# Tuning a minibinder against a HIT domain protein

The target is a HIT domain-containing protein from Chloroflexota, and the sequence shown may be a single domain of it.

Target sequence: METMWAPWRSSYVTNIASKEEGKTKRGCVFCSALEAENDLDRFIIHRSENAFVILNLYPYNNGHMLVIPNQHVSTLDELDRSVLHELMDLVVKAQHVLLQTYSPQGINVGLNMGSAAGAGIDQHLHFHVLPRWSADSNFMTTVGKTRVIPESLDESWRKIRENWDKS

The binder is a minibinder of 79 residues.

Starting design: GYDSLSDYDKYFFKNMRSILRYYFASGGVISPEEFIDFLKEILEDMKEYMDSSNADAFNDALETGDLDAIKDFLNDILQ

A model of the two together, with the target as the first chain:
């Protein structure tokens, strides 16, 4: 059986380990990011009433966004229906912005609940929305140093945010 | 200097500098040790594609455990 690679299972934003004691809002990188005064410092793309969108820190995930409820909750059924609708509206917009910004060959949307499902931060929900190209798996697994897309996280943030604001 | 870096190494070190800025903006939520471990994971994933002398030099900076030394390394190599 061939194992399918799932980029959201290796998100490096979620690999920044928090202290393991019963993790609270105080030690949560997403709750901390929500409090930031400067959006670029935490790569915040957009803030809505009950959710926000940030850029994933891993360099090879050009345009990999996380859509995150403001609430520090670990399962979907902890959110009010209106917040779930807000989150899905943001996921739809994130997908639309990626199509406009990068013209990708595909889009992955996913959510991991719990560490066994691959969540790096299992105490605070986050949806993954990321662009895909057939060559992006080949770069990570096979051949040449020359397949790096020369776009920094700062450049990705600026482009995505500009297109977010236009649409 | 910067001009002697491959495009891949430029991309890598620019991103390490941006991620370091993210760390300082975290307000102490992320410990220095956890953050350095995160940078080591990124380097391990990407070092096969880097100039080996630059990857080794960055690894040496990470092994100091000193965030100021890592910052100085990144500023120097990107200068």
């Amino acid at each position: 059986m061939e194992t399918m690679w799932a980029p959201w299972r290796s998100s490096y934003v979620t690999n920044i380990a928090s202290k393991e004691e019963g993790k609270t809002k105080r030690g949560c990188v997403f709750c901390s990011a929500l409090e930031a005064e400067n959006d670029l410092d935490r790569f915040i793309i957009h803030r809505s009433e009950n959710a926000f969108v940030i850029l994933n820190l891993y360099p090879y995930n050009n345009g990999h966004m996380l859509v995150i409820p403001n609430q520090h909750v670990s399962t979907l059924d902890e959110l009010d229906r209106s917040v779930l609708h807000e989150l899905m509206d943001l996921v739809v917009k994130a997908q639309h912005v990626l199509l406009q910004t990068y013209s990708p060959q595909g889009i992955n949307v996913g959510l991991n609940m719990g560490s066994a499902a691959g969540a790096g931060i299992d105490q605070h929900l986050h949806f993954h929305v990321l662009p895909r190209w057939s060559a992006d798996s080949n770069f990570m697994t096979t051949v040449g140093k020359t397949r790096v897309i020369p776009e920094s996280l700062d450049e990705s943030w600026r482009k995505i945010r500009e297109n977010w604001d236009k649409s | 200097g910067y001009d002697s870096l491959s495009d891949y190494d430029k991309y890598f070190f620019k991103n390490m500098r941006s991620i370091l800025r993210y760390y300082f903006a975290s307000g102490g939520v992320i410990s220095p040790e956890e953050f350095i471990d995160f940078l080591k994971e990124i380097l391990e994933d990407m070092k096969e594609y880097m100039d080996s002398s630059n990857a080794d030099a960055f690894n040496d900076a990470l092994e100091t455990g000193d965030l100021d030394a890592i910052k100085d390394f990144l500023n120097d190599i990107l200068q």

The target's site combines helical residues, including Y12, I16, V29, D41, R42, L153 and D154, with loops that carry F43, L57 to Y60 and I149 to S152. The binder meets it with helix 1, helix 2 and the loop between them.

All structures and binding effects here are computed, and none is measured in a laboratory. Each variant is compared with the baseline, the best design so far.

## 1. S18W + V29L

What happens when binder S18 in helix 1 and V29 in the loop both grow larger?

Result: Predicted binding is much weaker. In the baseline, binder S18 hydrogen-bonds to target D154, and binder V29 rests against target G27 and V29. The variant cannot be placed reliably on the target. Crowding is plausible, especially from tryptophan, but neither swap can be blamed individually.

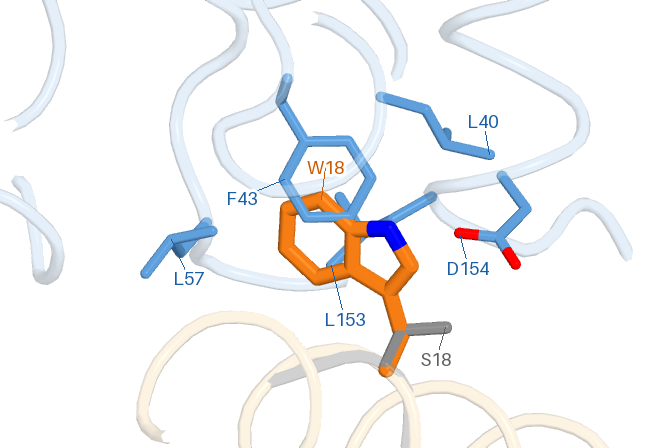
S18W is laid onto the baseline pose near target F43, L153 and D154, with the old side chain gray, the new one orange and target residues blue. Only one of the repeated predictions is pictured each time, with dashes for its possible hydrogen bonds; the description keeps to bonds found in a majority of the models.

## 2. Y49D

Can aspartate stand in for binder Y49 in helix 2?

Result: The swap is predicted to be harmful. The tyrosine only grazes target M140, T141 and K145, yet without it no dependable pose emerges. Such light contacts do not explain the loss. Aspartate is a poor helix former, so the cost may lie within the binder.

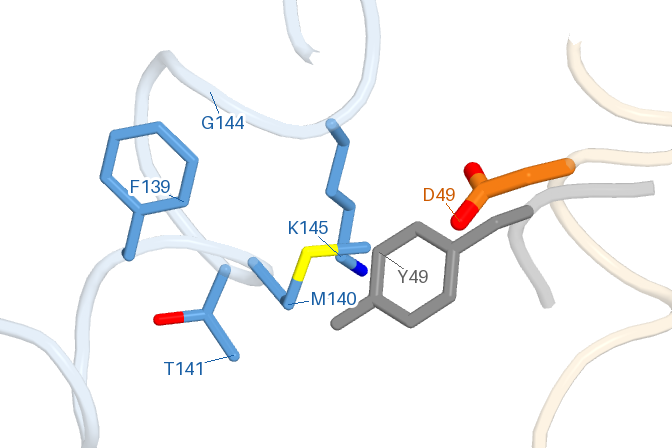
Y49D is shown beside target M140, T141 and K145.

## 3. S26T + Y49D

How does Y49D fare alongside threonine at binder position 26 in helix 1?

Result: Predicted binding is much weaker, and the pose is again uncertain. In the baseline, the backbone of binder S26 hydrogen-bonds to target S32. The pair does worse than Y49D alone, suggesting that threonine adds a cost. Its branched side chain may fit poorly where the helix gives way to the loop.

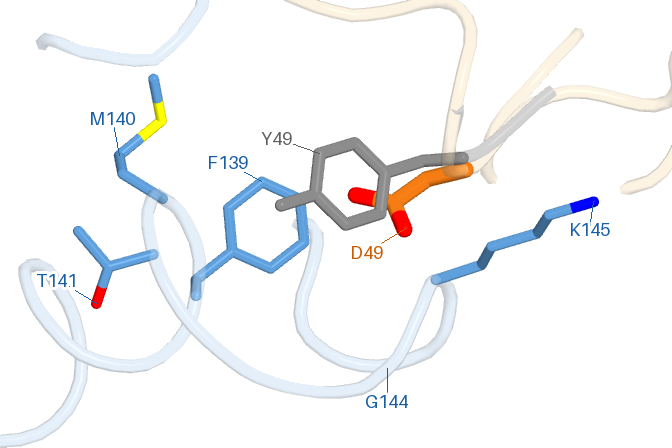
Y49D is laid onto the baseline pose near target M140, T141 and K145.

## 4. I30K + E34A

What if the binder's loop gains a lysine at position 30 while helix 2 trades E34 for alanine?

Result: Together the swaps are predicted to be harmful. Binder I30 normally sits against target I16 and V29, and binder E34 against target S18. The variant's placement is too uncertain to give new contacts. A charge may be unwelcome on that hydrophobic patch, though trimming the glutamate could also matter.

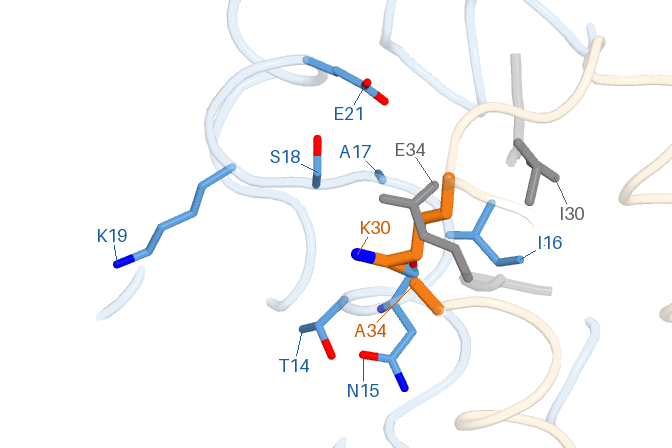
I30K + E34A is shown with target I16, A17, S18 and K19.

## 5. Y11V

What does a small hydrophobic side chain do in place of binder Y11 in helix 1?

Result: Predicted binding is much stronger, and this variant becomes the baseline. The tyrosine hydrogen-bonds to the backbone of target P59 and Y60 and lies against those residues, P150 and E151. Valine touches just P150 and S152. One reading is that the large ring holds the helix awkwardly between the target's loops, whereas valine lets it settle. A longer list of contacts need not mean a better fit.

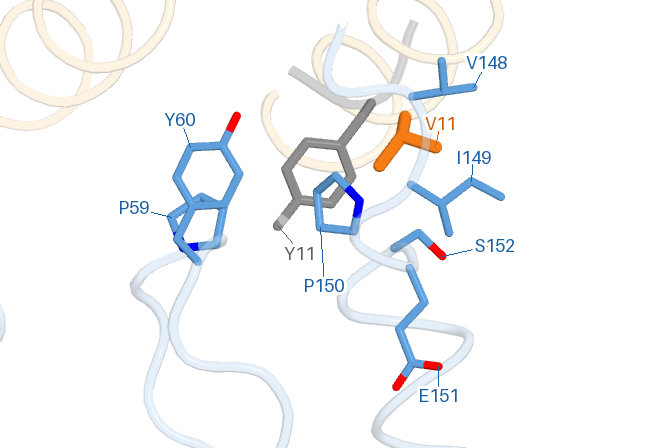
Y11V is shown among target P59, Y60, P150, E151 and S152.

## 6. Y8F

Does the hydroxyl of binder Y8 in helix 1 matter?

Result: Removing it is predicted to be harmless, but brings no clear gain, so Y8 stays. In the new baseline, this tyrosine leans on target R147, having given up its initial hydrogen bond to Y60. Phenylalanine merely brushes target Y60 and P150. The hydroxyl appears dispensable here.

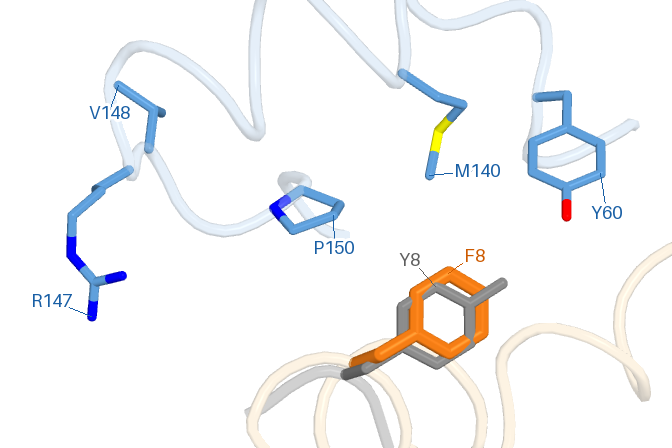
Y8F is shown near target Y60, R147 and P150.

## 7. S18Q

Can glutamine, also polar, replace binder S18 in helix 1?

Result: The swap is predicted to be very harmful. Serine's hydrogen bond to target D154 gives way to a contact with F43, and the pose shifts. Binder R21 loses its salt bridges to target D41 and D154, and binder Y22 loses its hydrogen bond to target R42. The position probably has room only for a short side chain, which would also fit the earlier result with tryptophan.

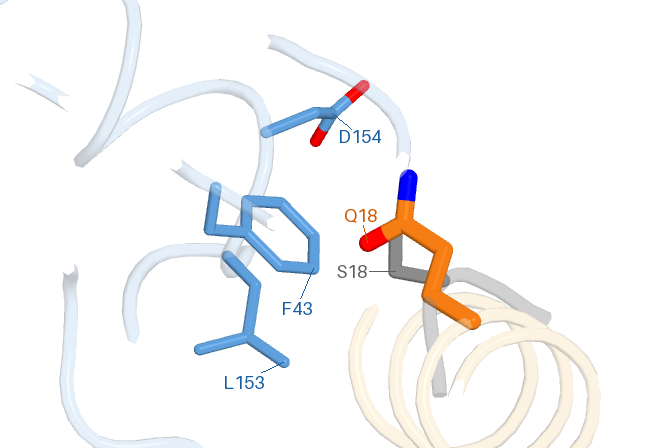
S18Q is shown with target F43, L153 and D154.

## 8. A25K + M46L

What follows from lysine at binder position 25 in helix 1 and leucine at position 46 in helix 2?

Result: Predicted binding is much weaker, with no trustworthy pose. In the baseline, binder A25 nestles against target D41 and hydrogen-bonds to R42 through its backbone, while binder M46 lies on target P59 and Y60. Lysine might be crowded or repelled by R42, and leucine might lack methionine's reach. The variant does not separate these possibilities.

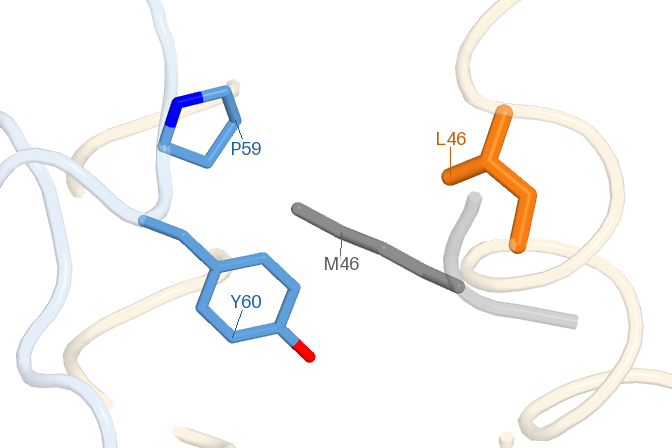
M46L is laid onto the baseline pose beside target P59 and Y60.

## 9. R21Q

What changes when binder R21 in helix 1 becomes a neutral glutamine?

Result: Predicted binding is weaker. Arginine lies against target L40 and D41 and forms salt bridges with D41 and D154, whereas glutamine keeps no lasting contact. Elsewhere, binder I19 gains target P59 and binder Y22 gains F43, while binder N15 stops packing against L153. The new contacts apparently cannot replace a long, positive side chain between the target's aspartates.

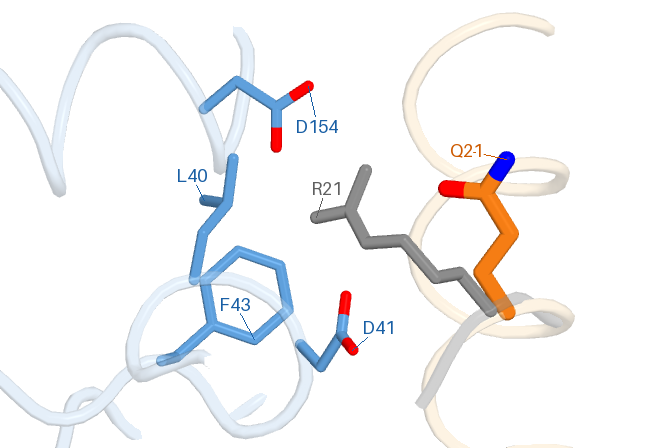
R21Q is shown with target L40, D41 and D154.

## 10. Y22E

How does glutamate compare with binder Y22 in helix 1, next to target R42?

Result: The swap is predicted to be very harmful. Tyrosine hydrogen-bonds to target R42 and packs against R42 and L57. Glutamate touches both, adds F43 and forms a salt bridge with R42. However, binder A25 loses its backbone hydrogen bond to R42, binder I30 leaves target V29, and binder F38 leaves target I16, although binder I30 and F35 pick up target Y12. A charge pair seems a poor substitute for an aromatic ring in this partly hydrophobic pocket.

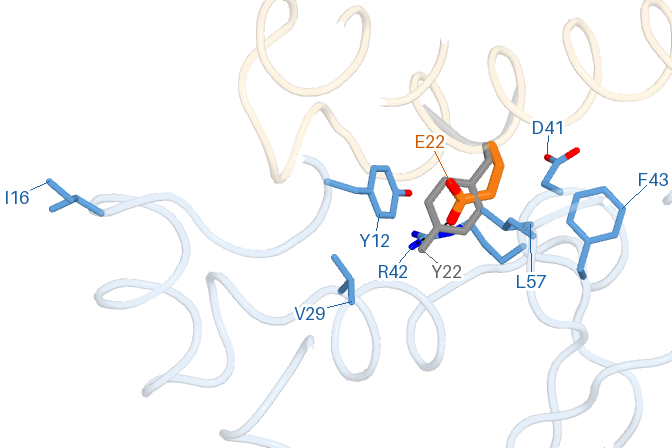
Y22E is shown among target V29, R42, F43 and L57.

## 11. D7N

Does the negative charge on binder D7 in helix 1 make a difference?

Result: Predicted binding is essentially unchanged, and D7 is kept. Neither aspartate nor asparagine holds a persistent contact with the target here, which probably explains the indifference.

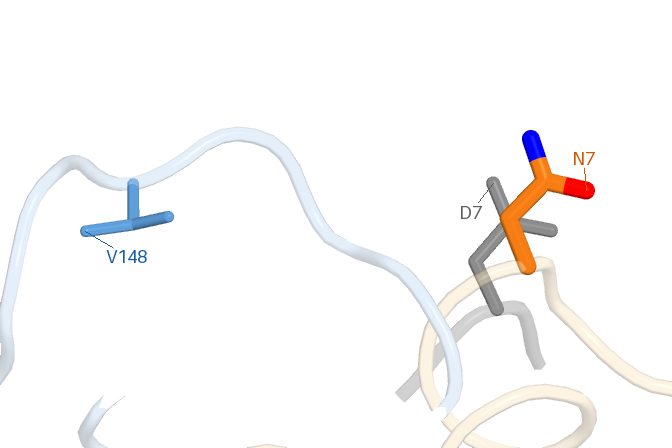
D7N is shown near target V148.

## 12. S26D + F35V

What comes of aspartate at binder position 26 in helix 1, paired with valine for F35 in helix 2?

Result: The pair is predicted to be helpful and joins Y11V in the baseline. Binder D26 keeps the backbone hydrogen bond to target S32 and adds a contact with R42. Binder F35 only skims target N15, and valine has no regular partner. Binder I19 also loses its contact with target L153. This variant alone cannot show which swap brings the gain.

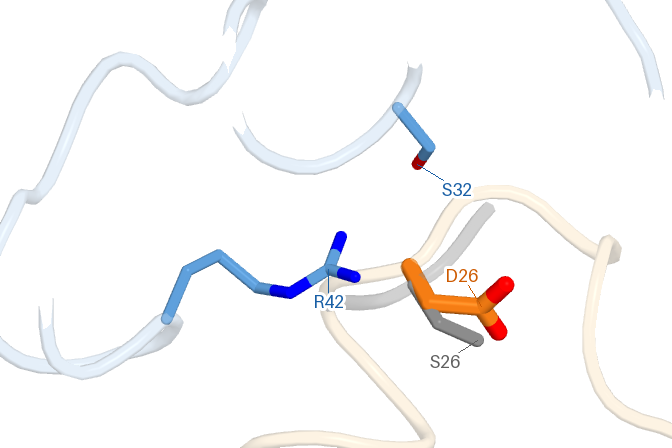
S26D is shown beside target S32 and R42.

## 13. E41F

What does an aromatic ring do in place of binder E41 in helix 2, which rests on target Y12?

Result: Predicted binding is much weaker. Phenylalanine keeps the Y12 contact and also reaches target Y58. Meanwhile, binder N15 and I42 both lose their packing on target P59, and binder F38 loses L57. The ring may act as a wedge, winning a local contact while lifting other residues off the target's loop.

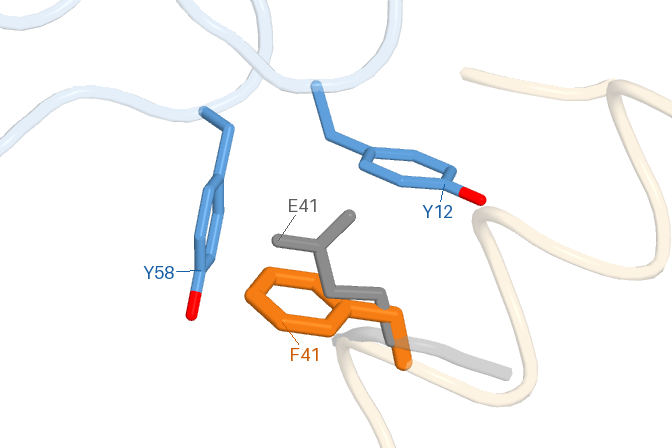
E41F is shown with target Y12 and Y58.

## 14. I30M

Is methionine interchangeable with I30 in the binder's loop?

Result: The swap is predicted to be very harmful. Both side chains touch target I16 and V29, so the contacts do not account for the drop. Isoleucine's branched, less flexible shape may fill the patch or steady the loop better. Methionine and the lysine tried earlier both lack that shape.

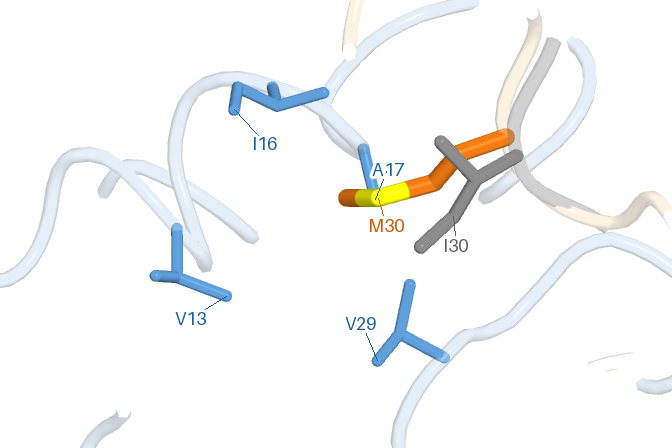
I30M is shown beside target I16 and V29.

## 15. Y22K

How does a positive charge fare at binder position 22 in helix 1?

Result: Predicted binding is much weaker. In this baseline, the tyrosine is surrounded by target V29, R42, F43 and L57 and hydrogen-bonds to R42. With lysine, no convincing pose is found. Repulsion from R42 may contribute, but glutamate also does badly, so the missing ring is the likelier shared cause.

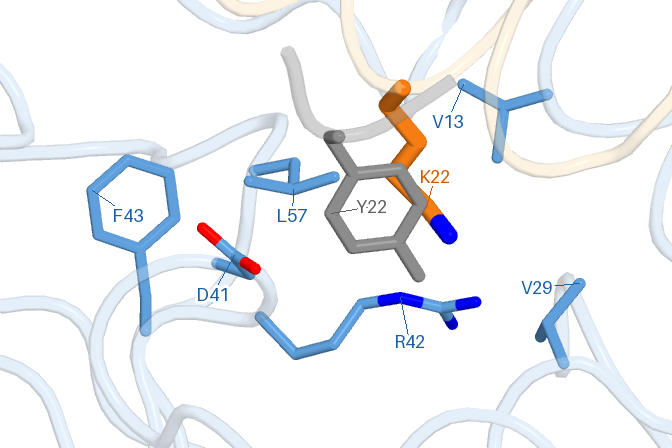
Y22K is shown among target V29, R42, F43 and L57.

## 16. D26S

What happens when binder position 26 in helix 1 returns to serine while V35 stays?

Result: The swap is predicted to be helpful, and it is carried forward. Serine preserves the backbone hydrogen bond to target S32 and gives up aspartate's contact with R42. Binder D7 now touches target I149, and binder V29 reaches S32.

Since serine outperforms aspartate here, the earlier paired gain points to F35V. The contacts do not explain that benefit, which may come from how the binder's own helices pack.

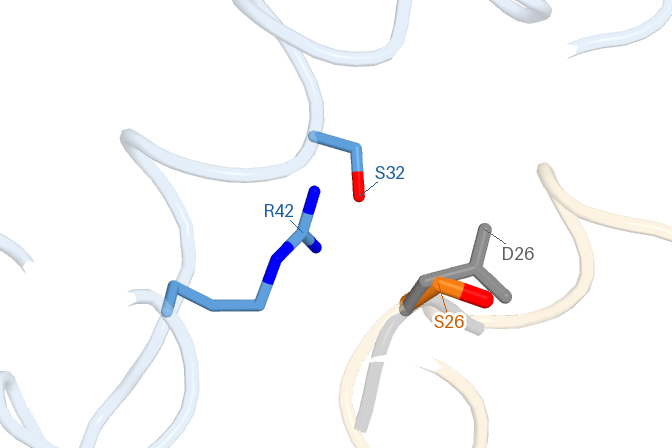
D26S is shown beside target S32 and R42.

## The best design

The best design is the starting sequence with Y11V + F35V. Its predicted binding is much stronger than at the start, and its interface is modelled with confidence.

Final design: GYDSLSDYDKVFFKNMRSILRYYFASGGVISPEEVIDFLKEILEDMKEYMDSSNADAFNDALETGDLDAIKDFLNDILQ

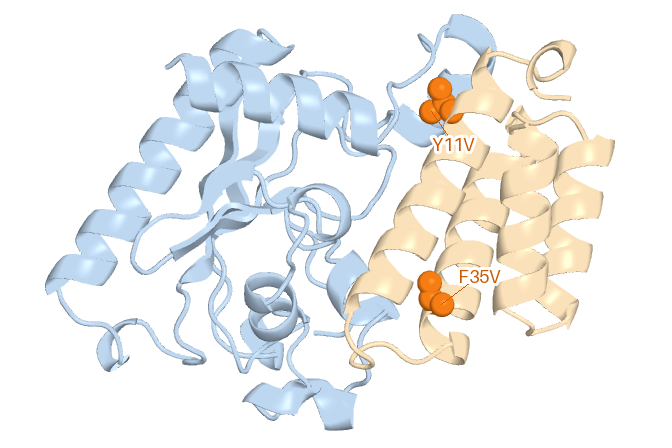
The whole final complex is shown with the target pale blue, the binder pale orange and the side chains that differ from the start as orange spheres.

## What this target wants from a binder

In the binder's helix 1, the predictions favor a short polar serine at 18 for target D154, an arginine at 21 for target D41 and D154, and a tyrosine at 22 against target R42 and L57. They prefer compact valine to tyrosine at 11, beside target P150, and serine at 26, whose backbone meets target S32. Binder positions 7 and 8 tolerate conservative swaps.

In the loop and helix 2, they favor isoleucine at binder position 30 against target I16 and V29, valine at 35, glutamate over phenylalanine at 41, and tyrosine over aspartate at 49. Binder N15, A25, V29, E34, F38, I42 and M46 also line the modelled interface, though none is tested on its own.

The predictions argue against extra bulk at binder positions 18 and 41, a neutral glutamine at 21, either charge at 22 and a flexible chain at 30. A new contact or salt bridge is no sure gain when the surrounding contacts are lost in making it.